# Side-chain replacements in a minibinder against a Eubacteriales peptidase-domain protein

The binder covers a surface formed by the target's N-terminal strand, the helix that follows it, and neighbouring strands and loops, where aliphatic and aromatic side chains lie among charged ones. The target is a peptidase S24/S26A/S26B/S26C domain-containing protein from Eubacteriales.

Target sequence: MERTIEQQLAAGDRALSWTVGVSMEPLLHARKSTVVLEPPKGPLKRGDVVLYRRPAGEYVLHRIVKVLDGAYRIRGDNCYRSEKVPAGWVIGVMTGFYQDERDTYTSCDSPAYRKYVKTVPLRYTALWLRAFPGRVYRKLQRIVNRRRGEGI

Starting minibinder, 94 residues: MKEEKKIAKEILNYPDVKEAIKKAKSDSETTRILKEALKEKFGIEASAAYLQLGGDLYVVLPLPGGKIIGVLVYEDENGDPVPELLRVAKFPPR

This is the structural model for those sequences.
Amino acid sequence: MERTIEQQLAAGDRALSWTVGVSMEPLLHARKSTVVLEPPKGPLKRGDVVLYRRPAGEYVLHRIVKVLDGAYRIRGDNCYRSEKVPAGWVIGVMTGFYQDERDTYTSCDSPAYRKYVKTVPLRYTALWLRAFPGRVYRKLQRIVNRRRGEGI
Amino acid sequence: MKEEKKIAKEILNYPDVKEAIKKAKSDSETTRILKEALKEKFGIEASAAYLQLGGDLYVVLPLPGGKIIGVLVYEDENGDPVPELLRVAKFPPR
């Protein structure tokens, strides 16, 4: 049998993967973006994007939003809800990515990426406000979020 | 770089490769078919890796020079697996 990406990471190798759906928008695009994964080398921190596997076998690629005791609170950039994830489920950490067809590599150490990461809490706030009943708030926040998302 | 993209496009277009993928019974068999096609068609010995995510299979085939071929295999409307070149990329330096 051929080696899975999980087995490759467990062996200490770097791996490439992709994203599915819209959960990491606007950063990552389904079936277009490629992410570079490495084995976790130590304690992970708030802002890290991790690959983890749930006991049912699902693979998830989302962002750590809070470090807990033996676990992480994890949420997709475009998701409404977070999840508590035991640290032992984490199999890889994203170190960089190719966002789209242009084949331009972006390191997670780059200033542009770090600036994007600082905007993610604002995106979470905008998502929360869009859940409020009220046409005016929903309309205004959608316009602001679209301009920011289109500018990235 | 150009040669690697040519290899990547050609490997997915061989009729025998397409037919074998269509008949494959598992993700590991699809991965093996692509790995063995690289050896048979281009003399490239590669270790291959795969991950199934959201119903799609992603296959990674290393090439010389630290480059890789990323292949997406998804099911079409008939349930048949269809390979598509996602990317030819180079791992960034360590």
């Amino acid at each position: 049998m051929e080696r899975t990406i999980e087995q490759q990471l467990a062996a200490g190798d770097r791996a490439l993967s992709w994203t599915v759906g819209v959960s990491m928008e606007p950063l990552l695009h389904a079936r277009k973006s490629t992410v570079v994964l490495e084995p976790p080398k130590g304690p992970l921190k708030r802002g890290d994007v991790v690959l983890y596997r749930r006991p049912a076998g699902e693979y998830v690629l989302h962002r750590i939003v809070k470090v807990l005791d033996g676990a992480y609170r994890i949420r997709g950039d475009n998701c409404y809800r977070s999840e508590k994830v035991p640290a032992g489920w984490v199999i890889g950490v994203m170190t960089g990515f190719y966002q789209d067809e242009r084949d331009t590599y972006t390191s997670c150490d780059s200033p542009a990426y770090r600036k994007y990461v600082k905007t993610v809490p604002l995106r979470y706030t905008a998502l929360w406000l869009r859940a409020f009943p009220g046409r005016v708030y929903r309309k205004l926040q959608r316009i602001v979020n679209r301009r920011r998302g289109e500018g990235i | 770089m150009k040669e690697e993209k040519k290899i990547a496009k050609e490997i997915l277009n061989y009729p025998d490769v397409k037919e074998a993928i269509k008949k494959a019974k598992s993700d590991s068999e699809t991965t093996r078919i692509l790995k063995e096609a690289l050896k048979e068609k281009f003399g490239i010995e590669a270790s291959a890796a795969y991950l199934q995510l959201g119903g799609d299979l992603y296959v990674v085939l290393p090439l010389p020079g630290g480059k890789i071929i990323g292949v997406l295999v998804y099911e079409d409307e008939n349930g048949d697996p269809v390979p598509e070149l996602l990317r030819v990329a180079k791992f960034p330096p360590r």

All structures and outcomes are computed rather than measured, with each change in binding reflecting how a structure prediction model rates that variant's interface. Each candidate is made from, and compared with, the working design, meaning the best one so far. Residues belong to the binder unless assigned to the target.

## 1. K35N

K35, in helix 3, becomes a shorter, neutral asparagine. The starting design has no reliable placement on the target, so the lysine has no assignable partners. The candidate ranks about level with the start. Its placement is just as uncertain, and K35 stays.

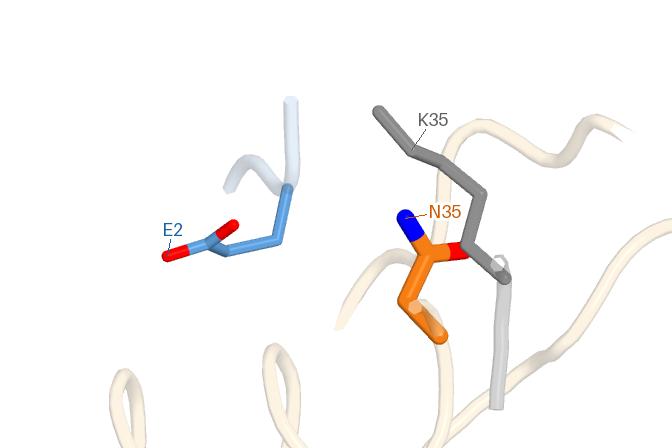
K35N near target E2, with the old side chain in gray, the new one in orange and the target in blue. Dashes in these pictures mark polar contacts in a single prediction; the text goes by what most predictions agree on, which may be fewer bonds.

## 2. S28D and R87Q

This candidate adds an acid in helix 3 and removes a positive charge from strand 4, at positions whose contacts are undefined. Predicted binding is weaker. Without a dependable model of the complex, the loss has no structural explanation, and both replacements are dropped.

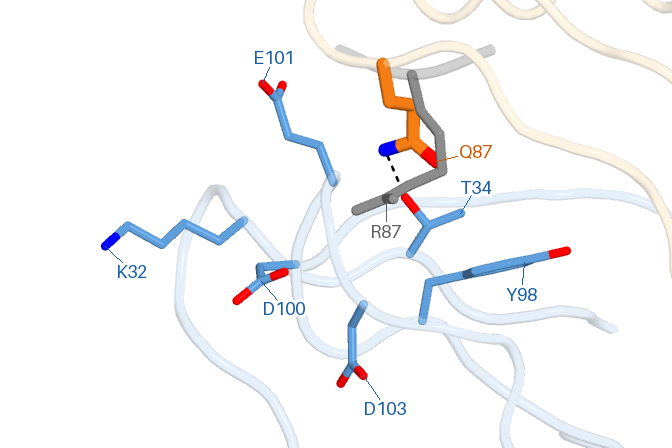
R87Q with target K32, T34, Y98, D100, E101 and D103.

## 3. R87Q and R94K

R87Q is now paired with lysine in place of the C-terminal arginine; neither original residue has known partners. The pair underperforms in silico, and the binding mode remains unresolved. The shared R87Q may account for both this result and the previous one, but it is not tested alone.

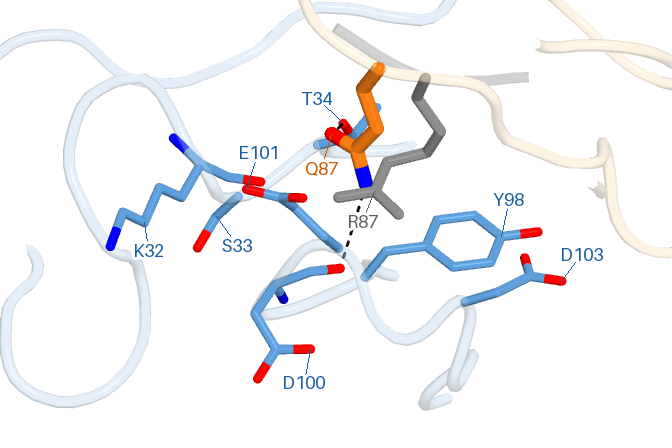
R87Q beside target K32, S33, T34, Y98 and D103.

## 4. R87Y and R94Y

The same two arginines, still without defined contacts, become aromatic tyrosines. The candidate ranks lower and is set aside. It has no trustworthy placement either, although the recurring pattern suggests that arginine is useful at position 87.

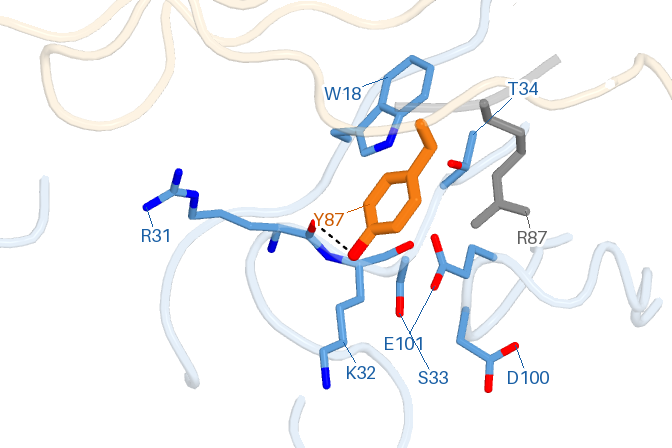
R87Y with target W18, R31, K32, T34, D100 and E101.

## 5. Y74R and F91E

Two aromatic residues with undetermined contacts, Y74 in strand 3 and F91 in the C-terminal loop, give way to charged ones. Predicted binding is essentially unchanged. The model still cannot position the binder with confidence, and the start remains the working design.

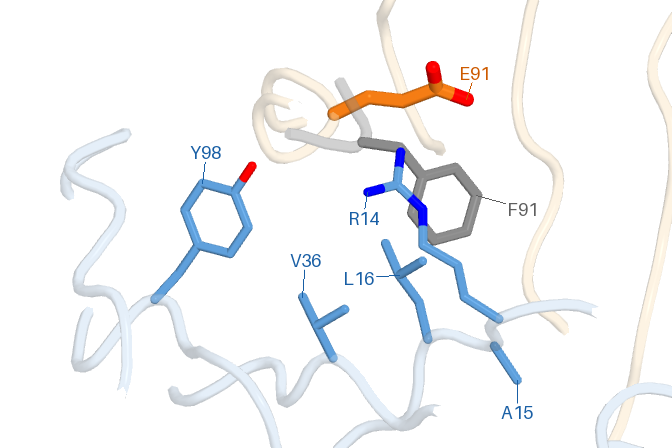
F91E with target R14, A15, L16, V36 and Y98.

## 6. K35R and F91L

Position 35 keeps its positive charge and position 91 stays hydrophobic, but both change shape; neither old residue has established partners. The modelled interaction gets stronger, and this candidate becomes the working design.

The binder now takes a well-defined position. R35 lies against target E2 and forms a salt bridge with it, while L91 rests on target R14 and L16. Arginine's broad charged group may reach the glutamate more readily, and leucine may fit where a rigid ring does not. Their separate contributions are unknown.

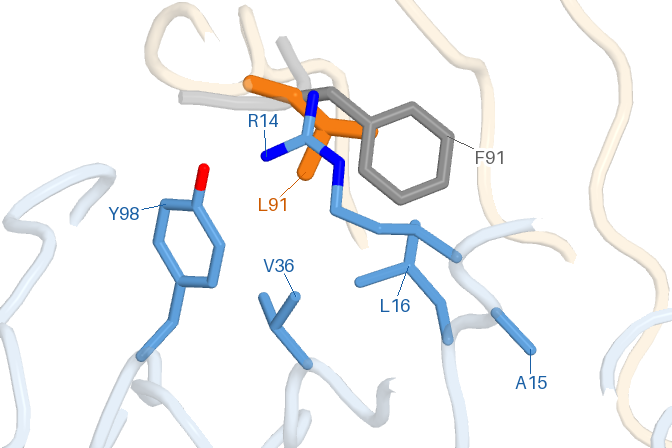
F91L among target R14, A15, L16, V36 and Y98.

## 7. P92A and R94E

Both replacements fall in the C-terminal loop. P92 touches target Y105 and makes a backbone hydrogen bond to target R14. R94 forms a salt bridge with target E38 and leans on target R14, close to the like charges of that residue and target K41.

Predicted binding weakens, so the pair is not kept. The binder also loses its reliable placement. Turning an attraction to target E38 into a repulsion is a plausible cause, though the alanine may contribute.

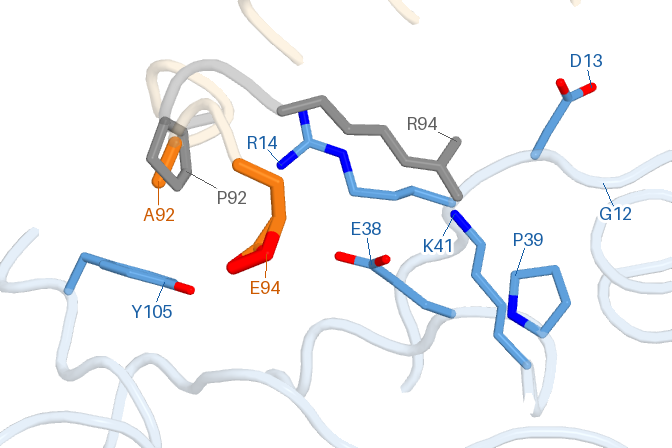
R94E and P92A, laid onto the earlier design's pose, with target R14, E38, K41 and Y105.

## 8. P92D

P92, the neighbour of target R14 and Y105, is replaced alone by aspartate. The ranking holds about steady, and the working design keeps proline.

D92 only grazes target R14, while R94 no longer rests on that residue or sits near target K41. The proline's contacts thus appear dispensable, which points tentatively to R94E as the cause of the previous loss.

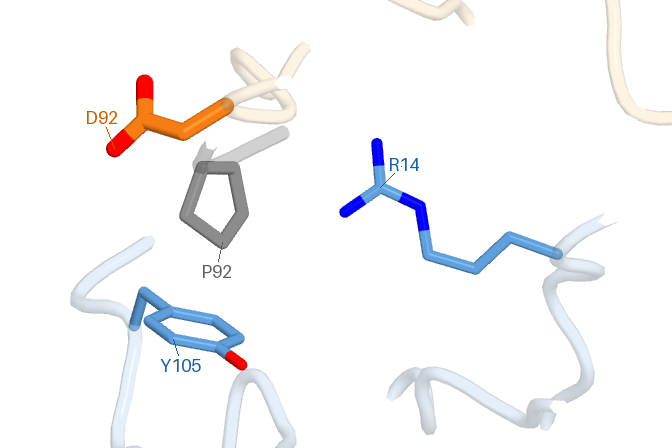
P92D with target R14 and Y105.

## 9. L72R

L72, in strand 3, has no consistent contact with the target and becomes arginine. The candidate outperforms the working design in silico by a wide margin and takes its place.

R72 lies against target R31, a pairing of like charges that does not itself explain the gain. Elsewhere, A49 now meets target Q8, V60 meets target W18, and Y58 exchanges target S17 for target V20. The replacement may help indirectly, by letting the binder's sheet settle more closely onto the hydrophobic surface.

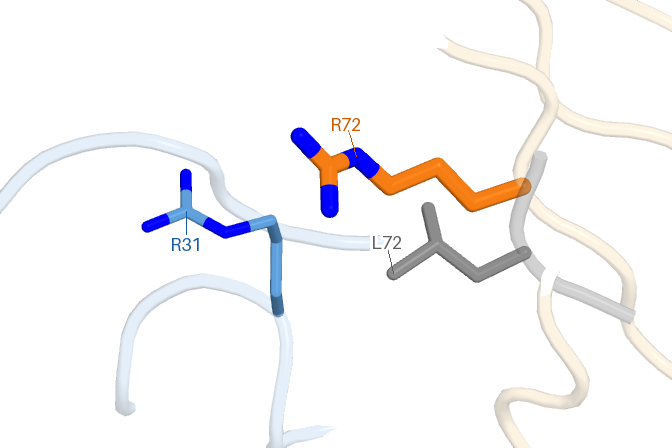
L72R beside target R31.

## 10. V60F and P93Q

V60, in strand 2, sits on target L16 and W18, whereas the loop residue P93 merely brushes target R14. With phenylalanine and glutamine in their places, predicted binding is far weaker, and both are discarded.

F60 touches target L16 and S17 but not target W18. Q93 has no lasting contact, and L91 picks up target V36. The ring is probably too bulky for the space valine fills, although an effect of P93Q cannot be excluded.

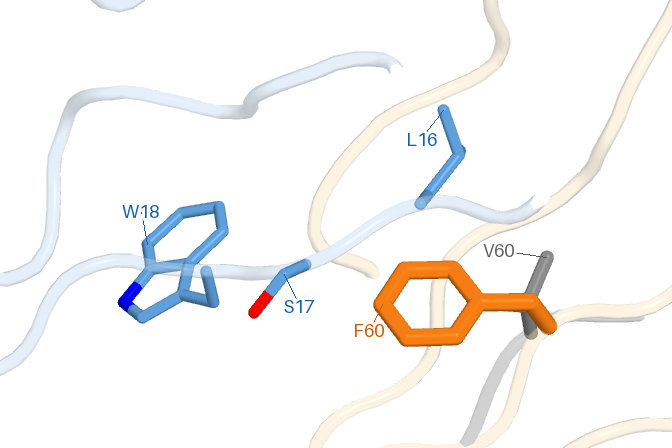
V60F with target L16, S17 and W18.

## 11. L51D and I68T

Two hydrophobic residues become polar: L51 in strand 1, which contacts target I5 and Y59, and I68 in strand 3, which contacts target L16. The candidate ranks far lower and is not retained.

D51 keeps target I5 but loses target Y59, and T68 still reaches target L16. L91 gains contact with target L16, while R72 no longer rests on target R31. Burying a carboxylate among nonpolar groups is a likely cost, perhaps compounded by the smaller threonine.

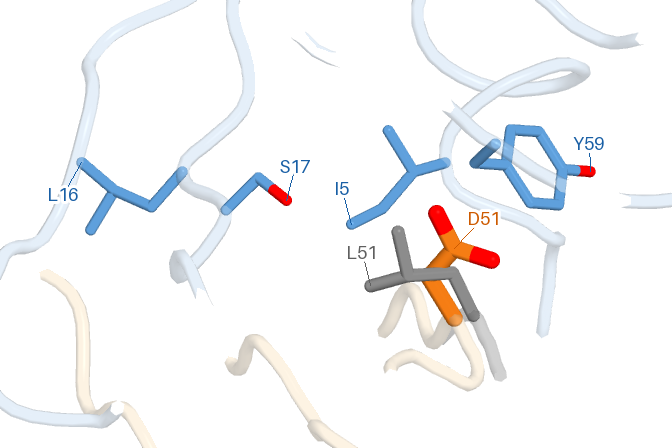
L51D with target I5, L16, S17 and Y59.

## 12. L51W and A89I

Larger hydrophobic residues replace L51, next to target I5 and Y59, and A89 in strand 4, next to target Y98. The modelled interaction becomes much weaker, leaving the working design unchanged.

W51 keeps leucine's partners and adds target L16, S17 and W18, and I89 adds target L16. R87 gains a hydrogen bond to the backbone of target E101, and L91 reaches target V36. However, L53 loses target W18 and V20, and Y58 also loses target V20. The added bulk may lift neighbouring residues off the target.

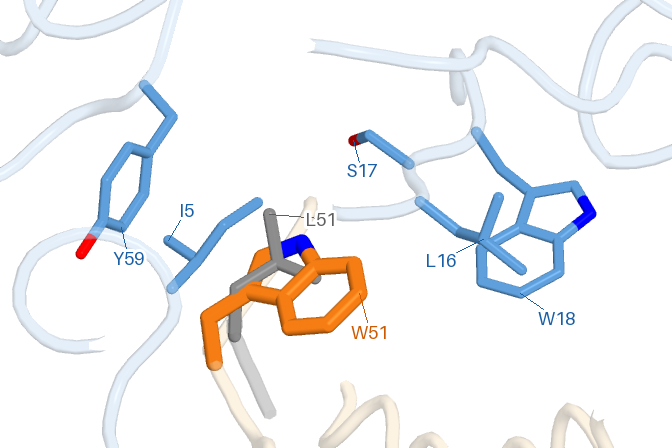
L51W among target I5, L16, S17, W18 and Y59.

## 13. S28A

S28, in helix 3, makes only glancing contact with target E2 and here loses its hydroxyl. Predicted binding stays about the same. Alanine approaches target E2 just as lightly, suggesting that the hydroxyl contributes little, and the replacement is not carried forward.

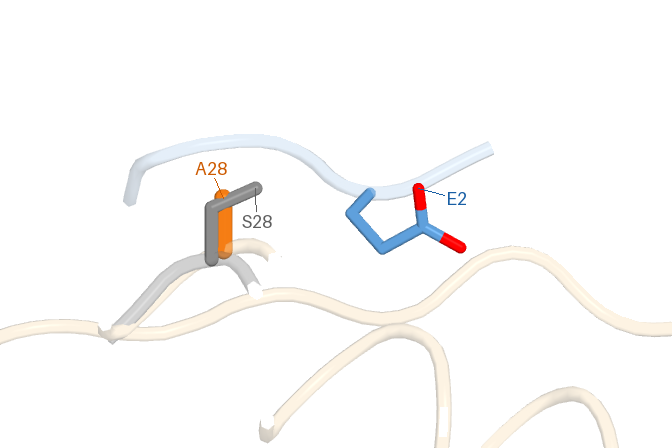
S28A near target E2.

## 14. Y50W and Y58M

Y50, in strand 1, lies along target E2, R3 and T4, with backbone-to-backbone hydrogen bonds to target R3 and I5. Y58, in strand 2, covers target W18 and V20. With both tyrosines replaced, the candidate underperforms heavily in silico and is dropped.

W50 preserves the hydrogen bonds but packs only against target T4, and M58 retains only target W18. V60 also loses target W18, while L91 gains target V36. Since the strand pairing survives, poorer side-chain fit at one or both positions is the likely reason.

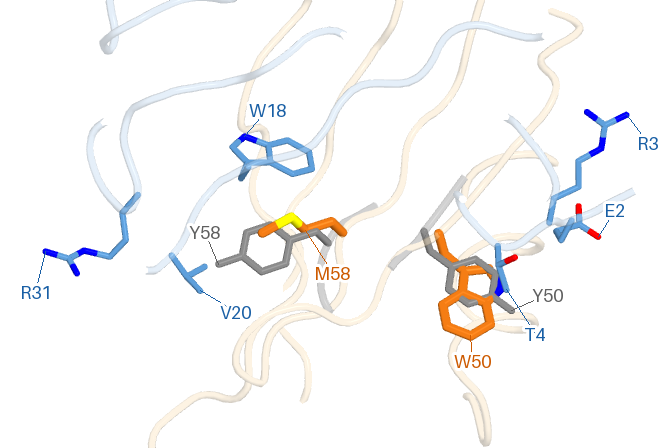
Y50W and Y58M with target E2, R3, T4, W18, V20 and R31.

## 15. L51I and P62F

L51, against target I5 and Y59, becomes its isomer isoleucine. P62, in strand 2 and without a steady partner, becomes phenylalanine. This candidate ranks higher, and both replacements enter the working design.

I51 keeps both of leucine's partners, and F62 reaches target Q8 and L16. L91 also gains target L16, while L53 loses target W18. The ring may fill unused space, and isoleucine and phenylalanine both suit a β-strand, but neither replacement is isolated.

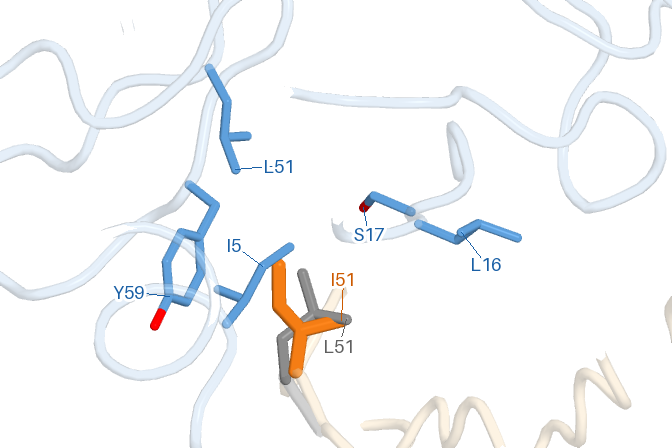
Binder L51I with the target's I5, L16, S17, L51 and Y59.

## 16. A49L

A49, in strand 1, touches target Q8 and is enlarged to leucine. The modelled interaction is about as strong as before, so alanine stays. L49 contacts target Q8 and A15, and L53 regains target W18, but R87 no longer packs against target T34. These gains and losses may offset each other.

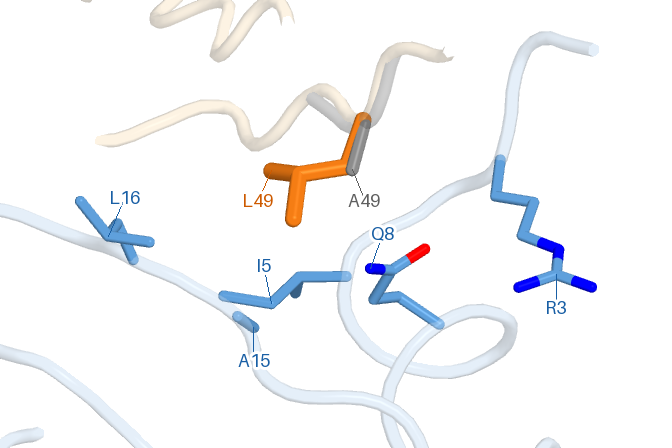
A49L with target R3, I5, Q8, A15 and L16.

## The final design and its interface

The best design overall is candidate 15, which carries K35R, L51I, P62F, L72R and F91L. Its predicted binding is far stronger than that of the start, and its interface is modelled with confidence.

Final sequence: MKEEKKIAKEILNYPDVKEAIKKAKSDSETTRILREALKEKFGIEASAAYIQLGGDLYVVLFLPGGKIIGVRVYEDENGDPVPELLRVAKLPPR

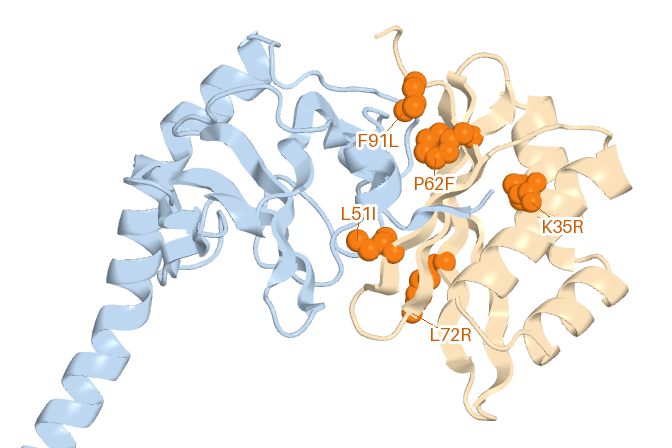
The whole final complex, with the target in pale blue, the binder in pale orange and side chains that differ from the start as orange spheres.

The predictions favor a binder strand that pairs with the target's N-terminal segment, through backbone hydrogen bonds from A48 to target R3 and from Y50 to target R3 and I5. Beside it, a closely fitted hydrophobic face covers target I5, L16, W18, V20 and Y59. The preferred combination has a medium aliphatic residue at 51, leucine at 53, valine at 60, phenylalanine at 62, isoleucine at 68 and tyrosines at 50 and 58. Most of these preferences rest on paired replacements, and position 53 is never varied.

Around this face, the predictions favor arginines: R35 at target E2, R87 at target D103 and nearby backbone groups, and R72 beside target R31, the only replacement shown to help on its own. At the C-terminal end they favor leucine at 91, against target R14, L16 and Y98, and more tentatively arginine at 94. Positions 28, 49 and 92 tolerate the single replacements tried. Changes to avoid, as judged from the lower-ranking pairs, are removing R87, placing an acid at 51 or 94, crowding 51 or 60 with a large ring, and giving up the two interface tyrosines.